Target, excinuclease ABC subunit C from bacteria: MFIVYILFSETIDMYYVGHTANIKDRLVRHNQGRSKSTKRGIPWRLMYSESFKTKPEAYQREMQIKKKKSRKYIENLINSSE

Starting nanobody: QVQLQESGGGLVQAGGSLRLSCAASGNTRVLNNMGWYRQAPGKEREFVAAIVPLGITDYADSVKGRFTISRDNAKNTVYLQMNSLKPEDTAVYYCASGLRTYWGQGTQVTVSS

Predicted starting complex, target first:
């Protein structure tokens, strides 16, 4: 199982989108500063998750979300819970 | 719209436990993405716990291992089980939707030493 997730940082008022096979480990790594792209926004809070059977499916969904380049689109995902 | 109502707060001795409830009415799909926040007097509101789709949970470091967020979809309710309470956990506790668009009115938790 692979998870597409969205994090939010109150520190920099930004969202981060990624995918992982282990969401608990990944969230810890983001908040320990082990990821350059999210380091300046610590602490990050988990706001959204969506599961997929395969990594290619999760990757495609992550890219689909990122390609929207839309904070409102991300916020709609989080609010609709679907 | 969505209405959120917290309950279960009160006065408790250090080391004790409380269970907070957040009952949702209206569009209950909001229960898939809910969080608990708290605000002590003179301090900024801070994140406590969240539960997101798939039932995945996230906690502030200060409460990890002591607090547990859970969800009962049949009752349209999200819970915060608070164990091993400390005086520094004293605050008004709020539940909120994922983007914090909808907030409850808050419930007071007071932990005496």
């Amino acid at each position: 199982m692979f998870i597409v997730y969205i994090l939010f940082s109150e520190t920099i008022d930004m969202y981060y989108v990624g995918h992982t096979a282990n969401i608990k480990d990944r969230l810890v790594r983001h908040n320990q500063g082990r990821s350059k792209s999210t380091k300046r926004g610590i602490p990050w809070r988990l706001m959204y998750s969506e599961s997929f059977k395969t990594k290619p499916e999760a990757y495609q969904r992550e890219m689909q979300i990122k390609k929207k380049k839309s904070r409102k689109y991300i916020e709609n995902l989080i609010n609709s819970s679907e | 719209q969505v209405q959120l109502q917290e309950s279960g707060g009160g006065l408790v001795q250090a080391g004790g436990s409380l269970r907070l409830s957040c009952a949702a009415s209206g569009n209950t799909r909001v229960l898939n993405n809910m969080g608990w926040y708290r605000q002590a007097p003179g301090k900024e509101r801070e994140f406590v716990a969240a539960i997101v789709p798939l039932g995945i949970t996230d906690y502030a470091d200060s409460v990890k291992g002591r607090f547990t967020i859970s969800r009962d979809n049949a009752k349209n309710t999200v819970y915060l089980q608070m164990n091993s309470l400390k005086p520094e956990d004293t605050a008004v506790y709020y539940c909120a939707s994922g983007l914090r668009t909808y907030w409850g009115q808050g419930t007071q938790v007071t932990v005496s030493s």

The site spanned the target's strand residues R45 to S51 and a neighboring helix bearing E75, I78 and N79. The nanobody's CDR2 lay along the strand, with framework F47 against target R45, while CDR3 met the helix and reached target loop residue E10. Both chains are numbered sequentially, without an antibody numbering scheme.

All structures were modelled, and every effect reported here rests on a predicted interface score, not on a measurement. Each step altered the nanobody and was compared with the reference, the best design up to that point.

## Step 1: I56Y + D58N

I56Y + D58N, both in CDR2, was expected to hurt. I56 had packed against target I23 and L46, while D58 touched L27 and L46 and hydrogen-bonded to the L46 backbone. The variant could not be placed reliably. Added bulk or lost charge could have been responsible.

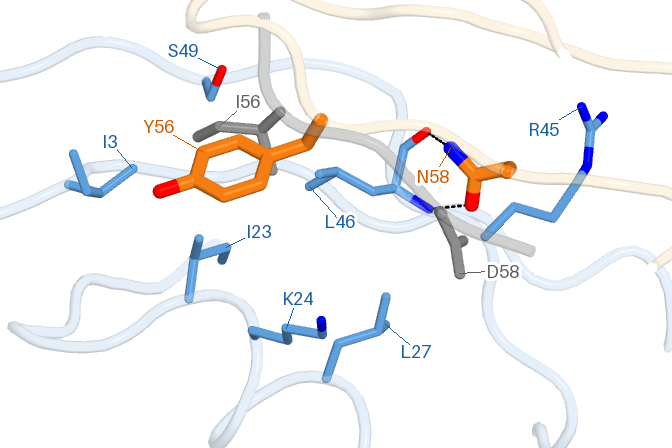
I56Y + D58N near target I23, L27, R45 and L46, with old side chains gray, new ones orange and target residues blue. These views use one predicted model apiece and draw its polar contacts as dashes; the description keeps to bonds found in a majority of the models.

## Step 2: N32T + L99T

N32T in CDR1 with L99T in CDR3 was predicted to be neutral. Neither residue at 32 held a steady contact. T99 preserved leucine's packing against target E75, I78 and N79 and added a hydrogen bond to N79. Binder D58 traded packing on target L46 for a salt bridge with R45. A large hydrophobic residue at 99 thus seemed dispensable, but the starting design remained the reference.

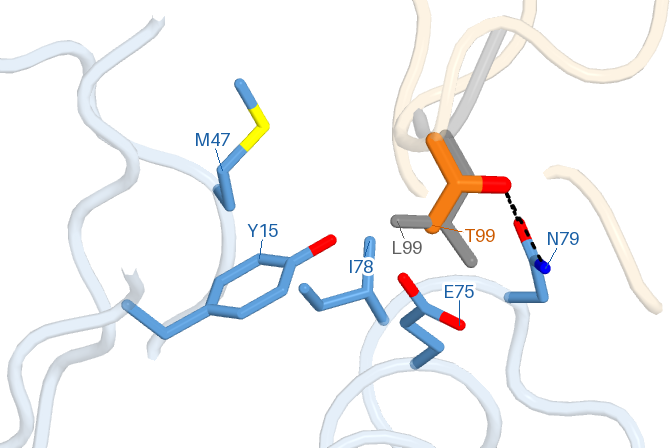
L99T beside target E75, I78 and N79.

## Step 3: L54Y

With L54Y in CDR2, computed binding went down. Leucine had rested on target I3, S49, E50 and S51, whereas tyrosine gave no dependable binding mode. Its long, rigid ring may have fitted this strand surface less well.

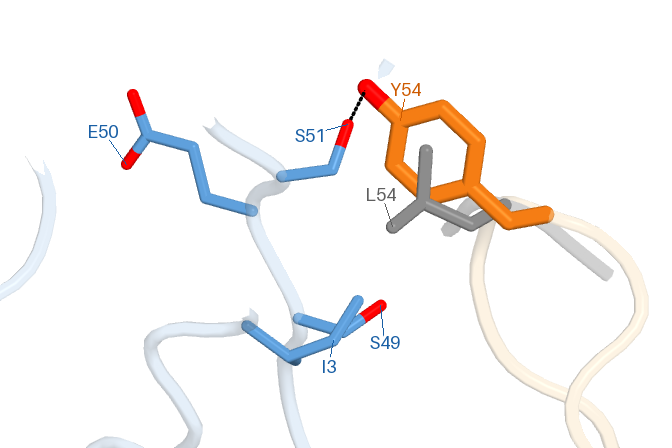
L54Y beside target I3, S49, E50 and S51.

## Step 4: R100N

The CDR3 substitution R100N was predicted to be strongly deleterious. Arginine had formed a salt bridge with target E10. Asparagine has neither the charge nor the reach for that, which plausibly explained why the modelled complex became uncertain.

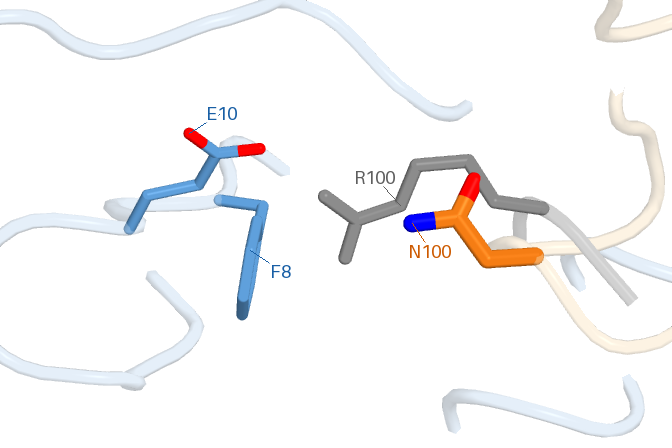
R100N near target F8 and E10.

## Step 5: N32P + L54Y

N32P in CDR1 together with L54Y in CDR2 was inferior by the score. N32 had no steady partner, but L54's packing on target I3 and S49 to S51 was again disturbed, and no reliable arrangement emerged. Tyrosine alone had done similar harm, so proline offered no evident rescue.

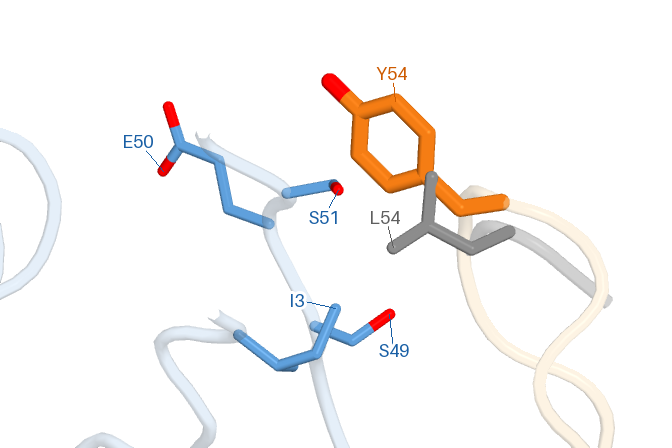
L54Y with target I3 and S49 to S51.

## Step 6: R29M

R29M in CDR1 was computed to be unfavorable. Arginine had only grazed target S80 and S81, too little to explain the uncertain placement that followed. Its positive charge may have suited the nearby acidic target residue E82.

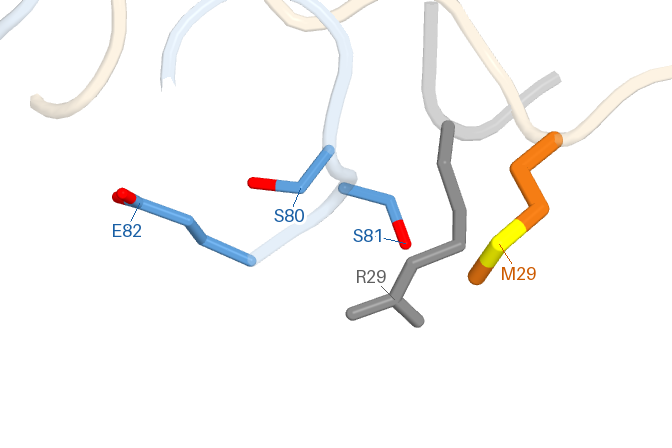
R29M near target S80, S81 and E82.

## Step 7: V52T

Computed binding fell sharply with V52T in CDR2. Valine had packed on target L46 and M47, and the variant lacked a convincing fit. Threonine has nearly the same shape but replaces a methyl with a hydroxyl, suggesting that this patch needed a nonpolar partner.

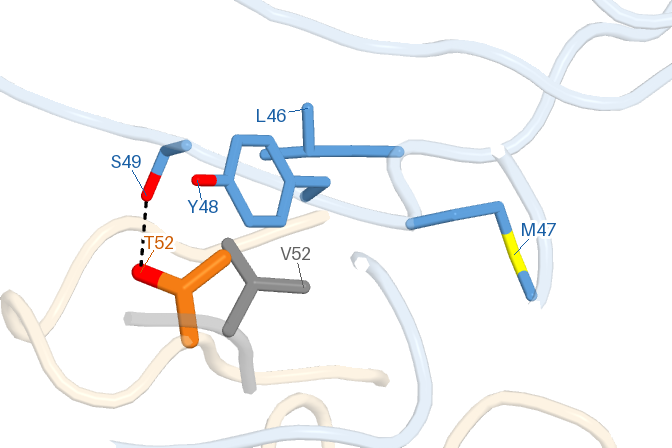
V52T against target L46, M47 and Y48.

## Step 8: P53D

P53D, also in CDR2, was expected to hurt badly. Proline had packed on target Y48 and made a backbone hydrogen bond to S49. With aspartate the nanobody's position was unresolved, perhaps because a carboxylate is costly to strip of water against a strand.

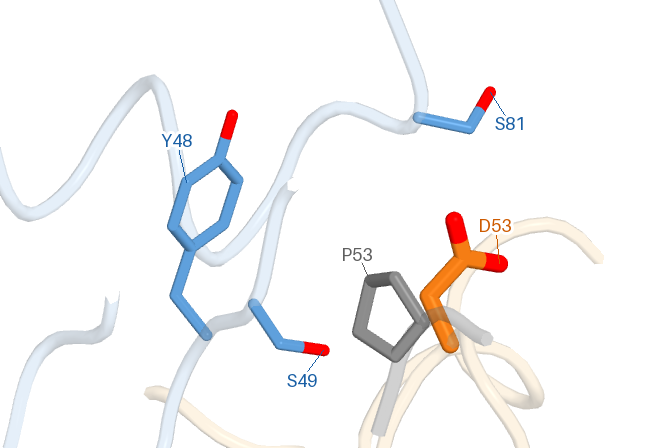
P53D beside target Y48 and S49.

## Step 9: A50G + L99G

A50G in CDR2 with L99G in CDR3 was predicted to be beneficial. Position 50 lost a faint contact with target L46, and position 99 gave up packing on E75, I78 and N79, now merely brushing M47 and I78.

The gains lay elsewhere. Binder R100 packed on target F8, T101 hydrogen-bonded to N79, and D58 exchanged its L46 packing for a salt bridge with R45. Removing side chains may have let the loops settle differently, although this step could not divide the credit between the glycines. Both were carried into the new reference.

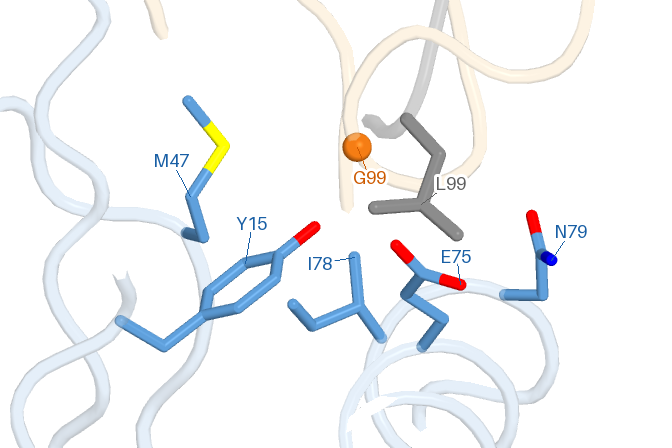
L99G near target M47, E75, I78 and N79.

## Step 10: R100E

R100E in CDR3 was far inferior by the score. Arginine had packed on target F8 and E10 and paired with the E10 carboxylate. Reversing the charge would turn that attraction into repulsion, and the variant had no trustworthy placement.

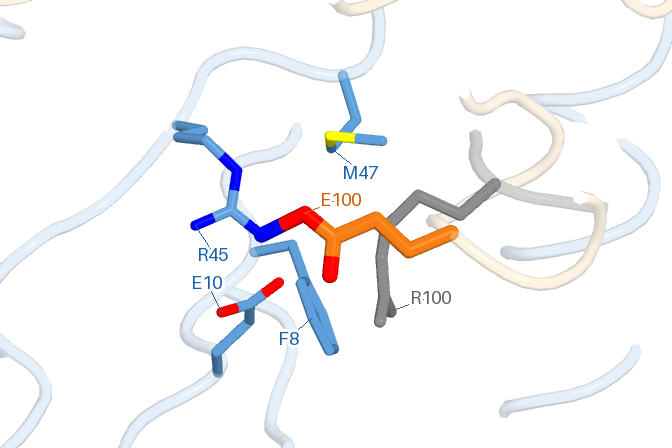
R100E near target F8, E10 and R45.

## Step 11: D58S + G99D

Combining D58S in CDR2 with G99D in CDR3 sent computed binding steeply down. D58 had touched target L27, formed a salt bridge with R45 and hydrogen-bonded to the L46 backbone. Serine could not supply that charge, while aspartate at 99 added one near target M47 and I78. Either might have caused the loss of a well-defined complex.

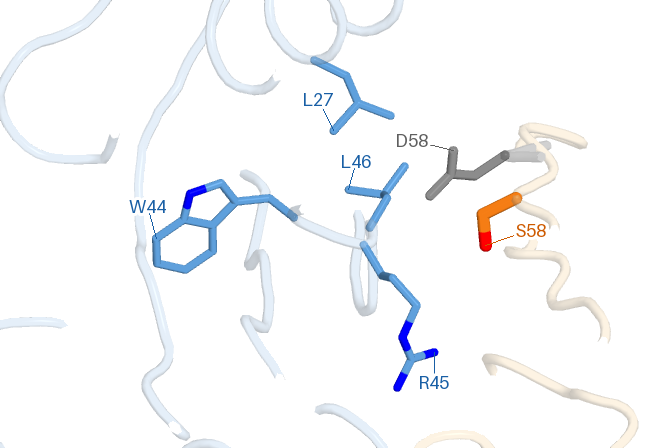
D58S beside target L27, R45 and L46.

## Step 12: N33S + I56K

N33S in CDR1 plus I56K in CDR2 was computed to be highly unfavorable. N33 had hydrogen-bonded to the target M47 backbone, and I56 had covered I23 and L46. The new interface could not be modelled with confidence. Serine may have been too short, or lysine too polar for its hydrophobic neighbors.

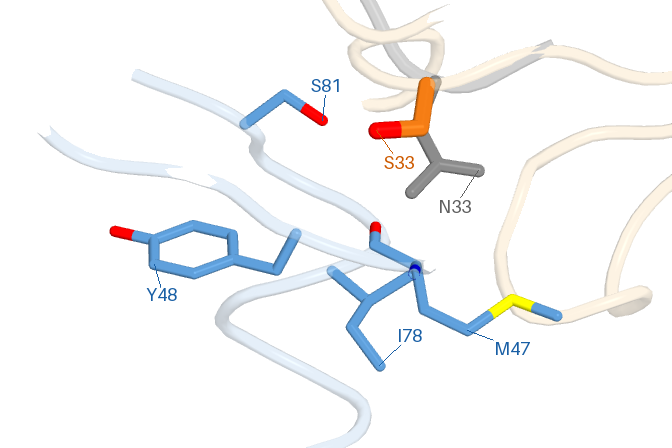
N33S near target M47, Y48 and I78, with the variant laid onto the earlier design's pose.

## Step 13: P53N

With P53N in CDR2, computed binding went up. The backbone hydrogen bond to target S49 survived. Binder N33 shifted its hydrogen bond from the M47 backbone to that of I78 and packed on target Y48 and I78, while R100 lost its packing on E10.

Asparagine made no new contact itself, so the benefit was probably indirect, through a loop freed from proline's ring. The contrast with the similarly sized aspartate, tried before the glycines were added, pointed to charge as the earlier problem. This design became the reference.

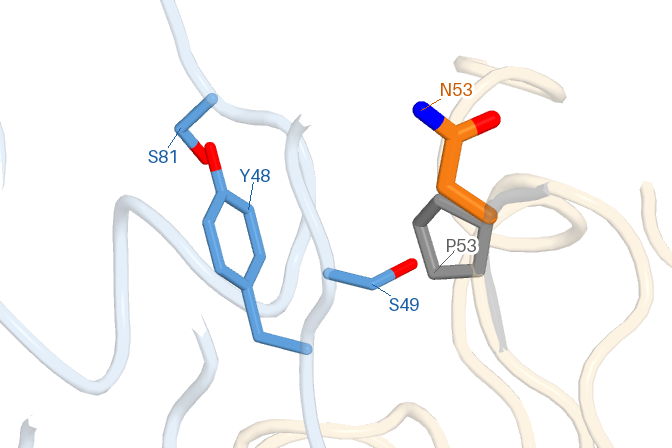
P53N beside target Y48 and S49.

## Step 14: V52F + G99F

V52F in CDR2 with G99F in CDR3 was predicted to be severely deleterious. In the reference, V52 packed on target L46, M47 and Y48, and the G99 backbone hydrogen-bonded to N79. No credible fit was found with the two rings, either of which could have crowded the interface.

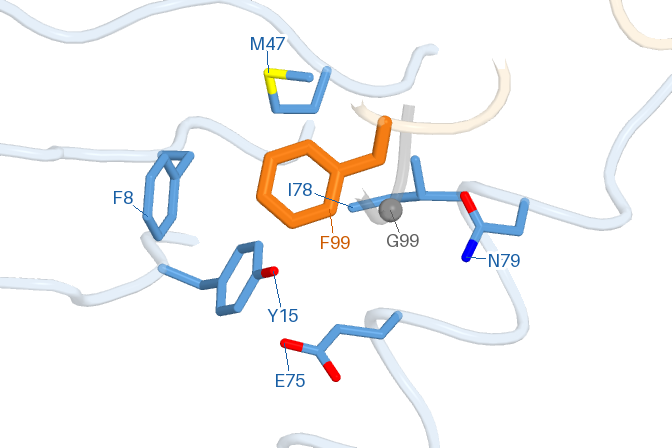
G99F near target Y15, M47, E75, I78 and N79.

## Step 15: G99L

G99L, restoring the original CDR3 residue, was expected to hurt considerably. Leucine again packed on target E75, I78 and N79, but the backbone hydrogen bond from 99 to N79 disappeared. Binder N33 lost its packing on target Y48 and I78, and N53 and L54 rearranged around S49.

This isolated glycine's value in the current background. Leucine apparently made contacts of its own at the expense of a better fit for neighboring loops.

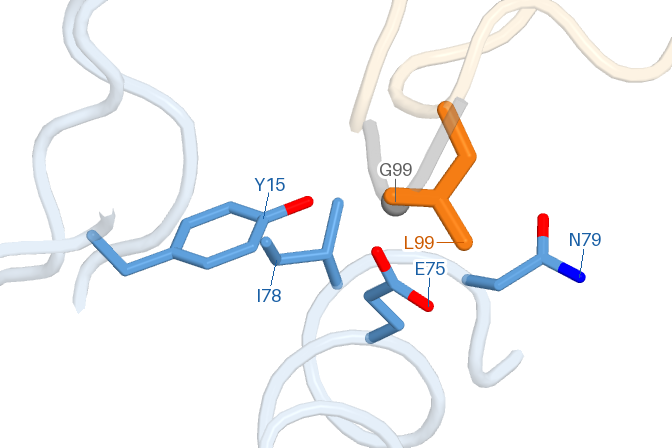
G99L against target E75, I78 and N79.

## Step 16: S97D + R100N

The CDR3 pair S97D + R100N was markedly inferior by the score. S97 had hydrogen-bonded to target N79. R100 had packed on F8, now lying near the like-charged R71 with no salt bridge to E10. Removing that possible repulsion brought no evident relief, and the binding mode became doubtful. Lost F8 packing or a disturbed N79 bond could have contributed.

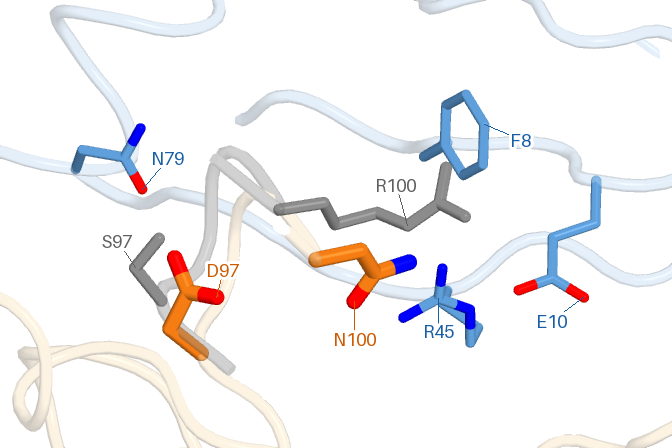
S97D + R100N near target F8, E10, R45 and N79.

## Step 17: N27H

N27H in CDR1 was computed to be unfavorable. Asparagine had only skimmed target S80, and histidine had no steady contact. Farther away, binder S97 and G99 lost their hydrogen bonds to target N79, and N33 left Y48 and bonded to the M47 backbone again. Despite new packing on S49, these shifts probably cost more than the local change, though their cause was unclear.

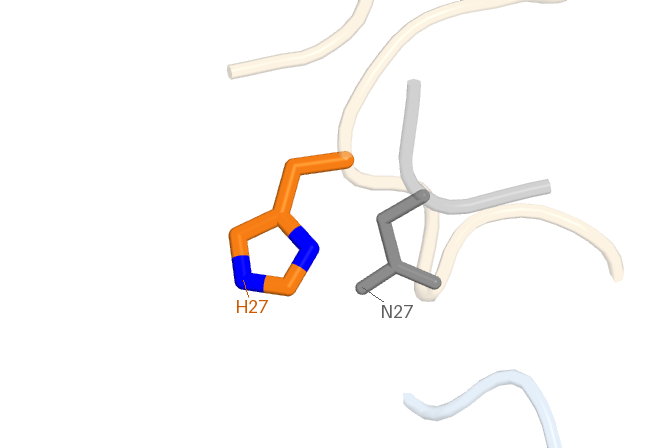
N27H, with the old binder laid onto the new pose and no target residue close enough to draw.

## Step 18: I56W

Computed binding dropped heavily with I56W in CDR2. Tryptophan still touched target I23 but contacted K24 in place of L46, while binder N33 gained packing on M47. The large ring seemed unable to sit between helix and strand as isoleucine had.

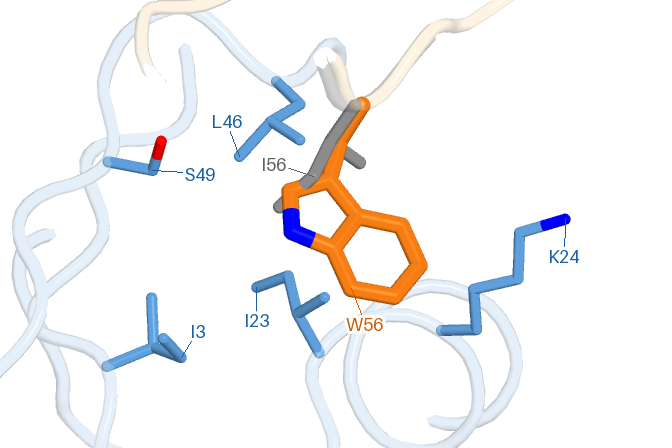
I56W near target I23, K24 and L46.

## The resulting design

The best design carried A50G + P53N + L99G. It was far superior to the start by the score, and its predicted interface was moderately confident.

Final nanobody: QVQLQESGGGLVQAGGSLRLSCAASGNTRVLNNMGWYRQAPGKEREFVAGIVNLGITDYADSVKGRFTISRDNAKNTVYLQMNSLKPEDTAVYYCASGGRTYWGQGTQVTVSS

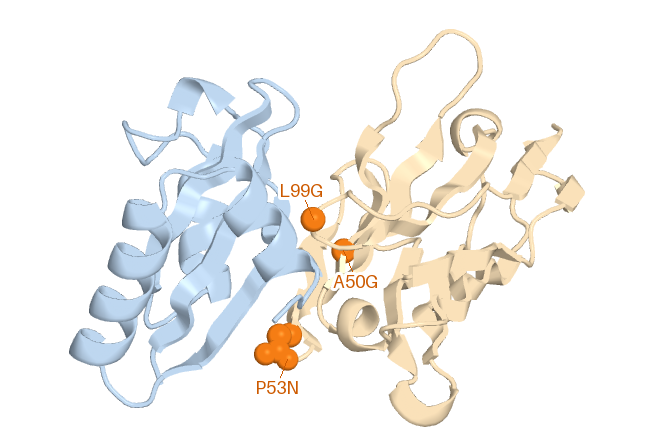
The whole final complex, with the target pale blue, the binder pale orange and side chains differing from the start as orange spheres.

Along the target's strand, the predictions favored compact aliphatic side chains: binder V52 on target L46 to Y48, L54 on I3 and S51, and I56 on I23 and L46. Neutral N53 suited the position whose backbone bonded to S49, and acidic D58 complemented R45, although D58 was never changed alone.

At the target's helix, they favored room and hydrogen bonds. Glycine at binder 99, carried with G50, accompanied bonds from S97, G99 and T101 to target N79, while N33 engaged Y48 and I78. Arginine was preferred at both 100, against target F8, and 29, which formed a salt bridge with E82 in the final model.

The changes to avoid, by these predictions, were aromatic bulk at binder 54 or 56, a hydroxyl at 52, negative charge at 53, histidine at 27, the loss of either arginine, and a return to a large side chain at 99.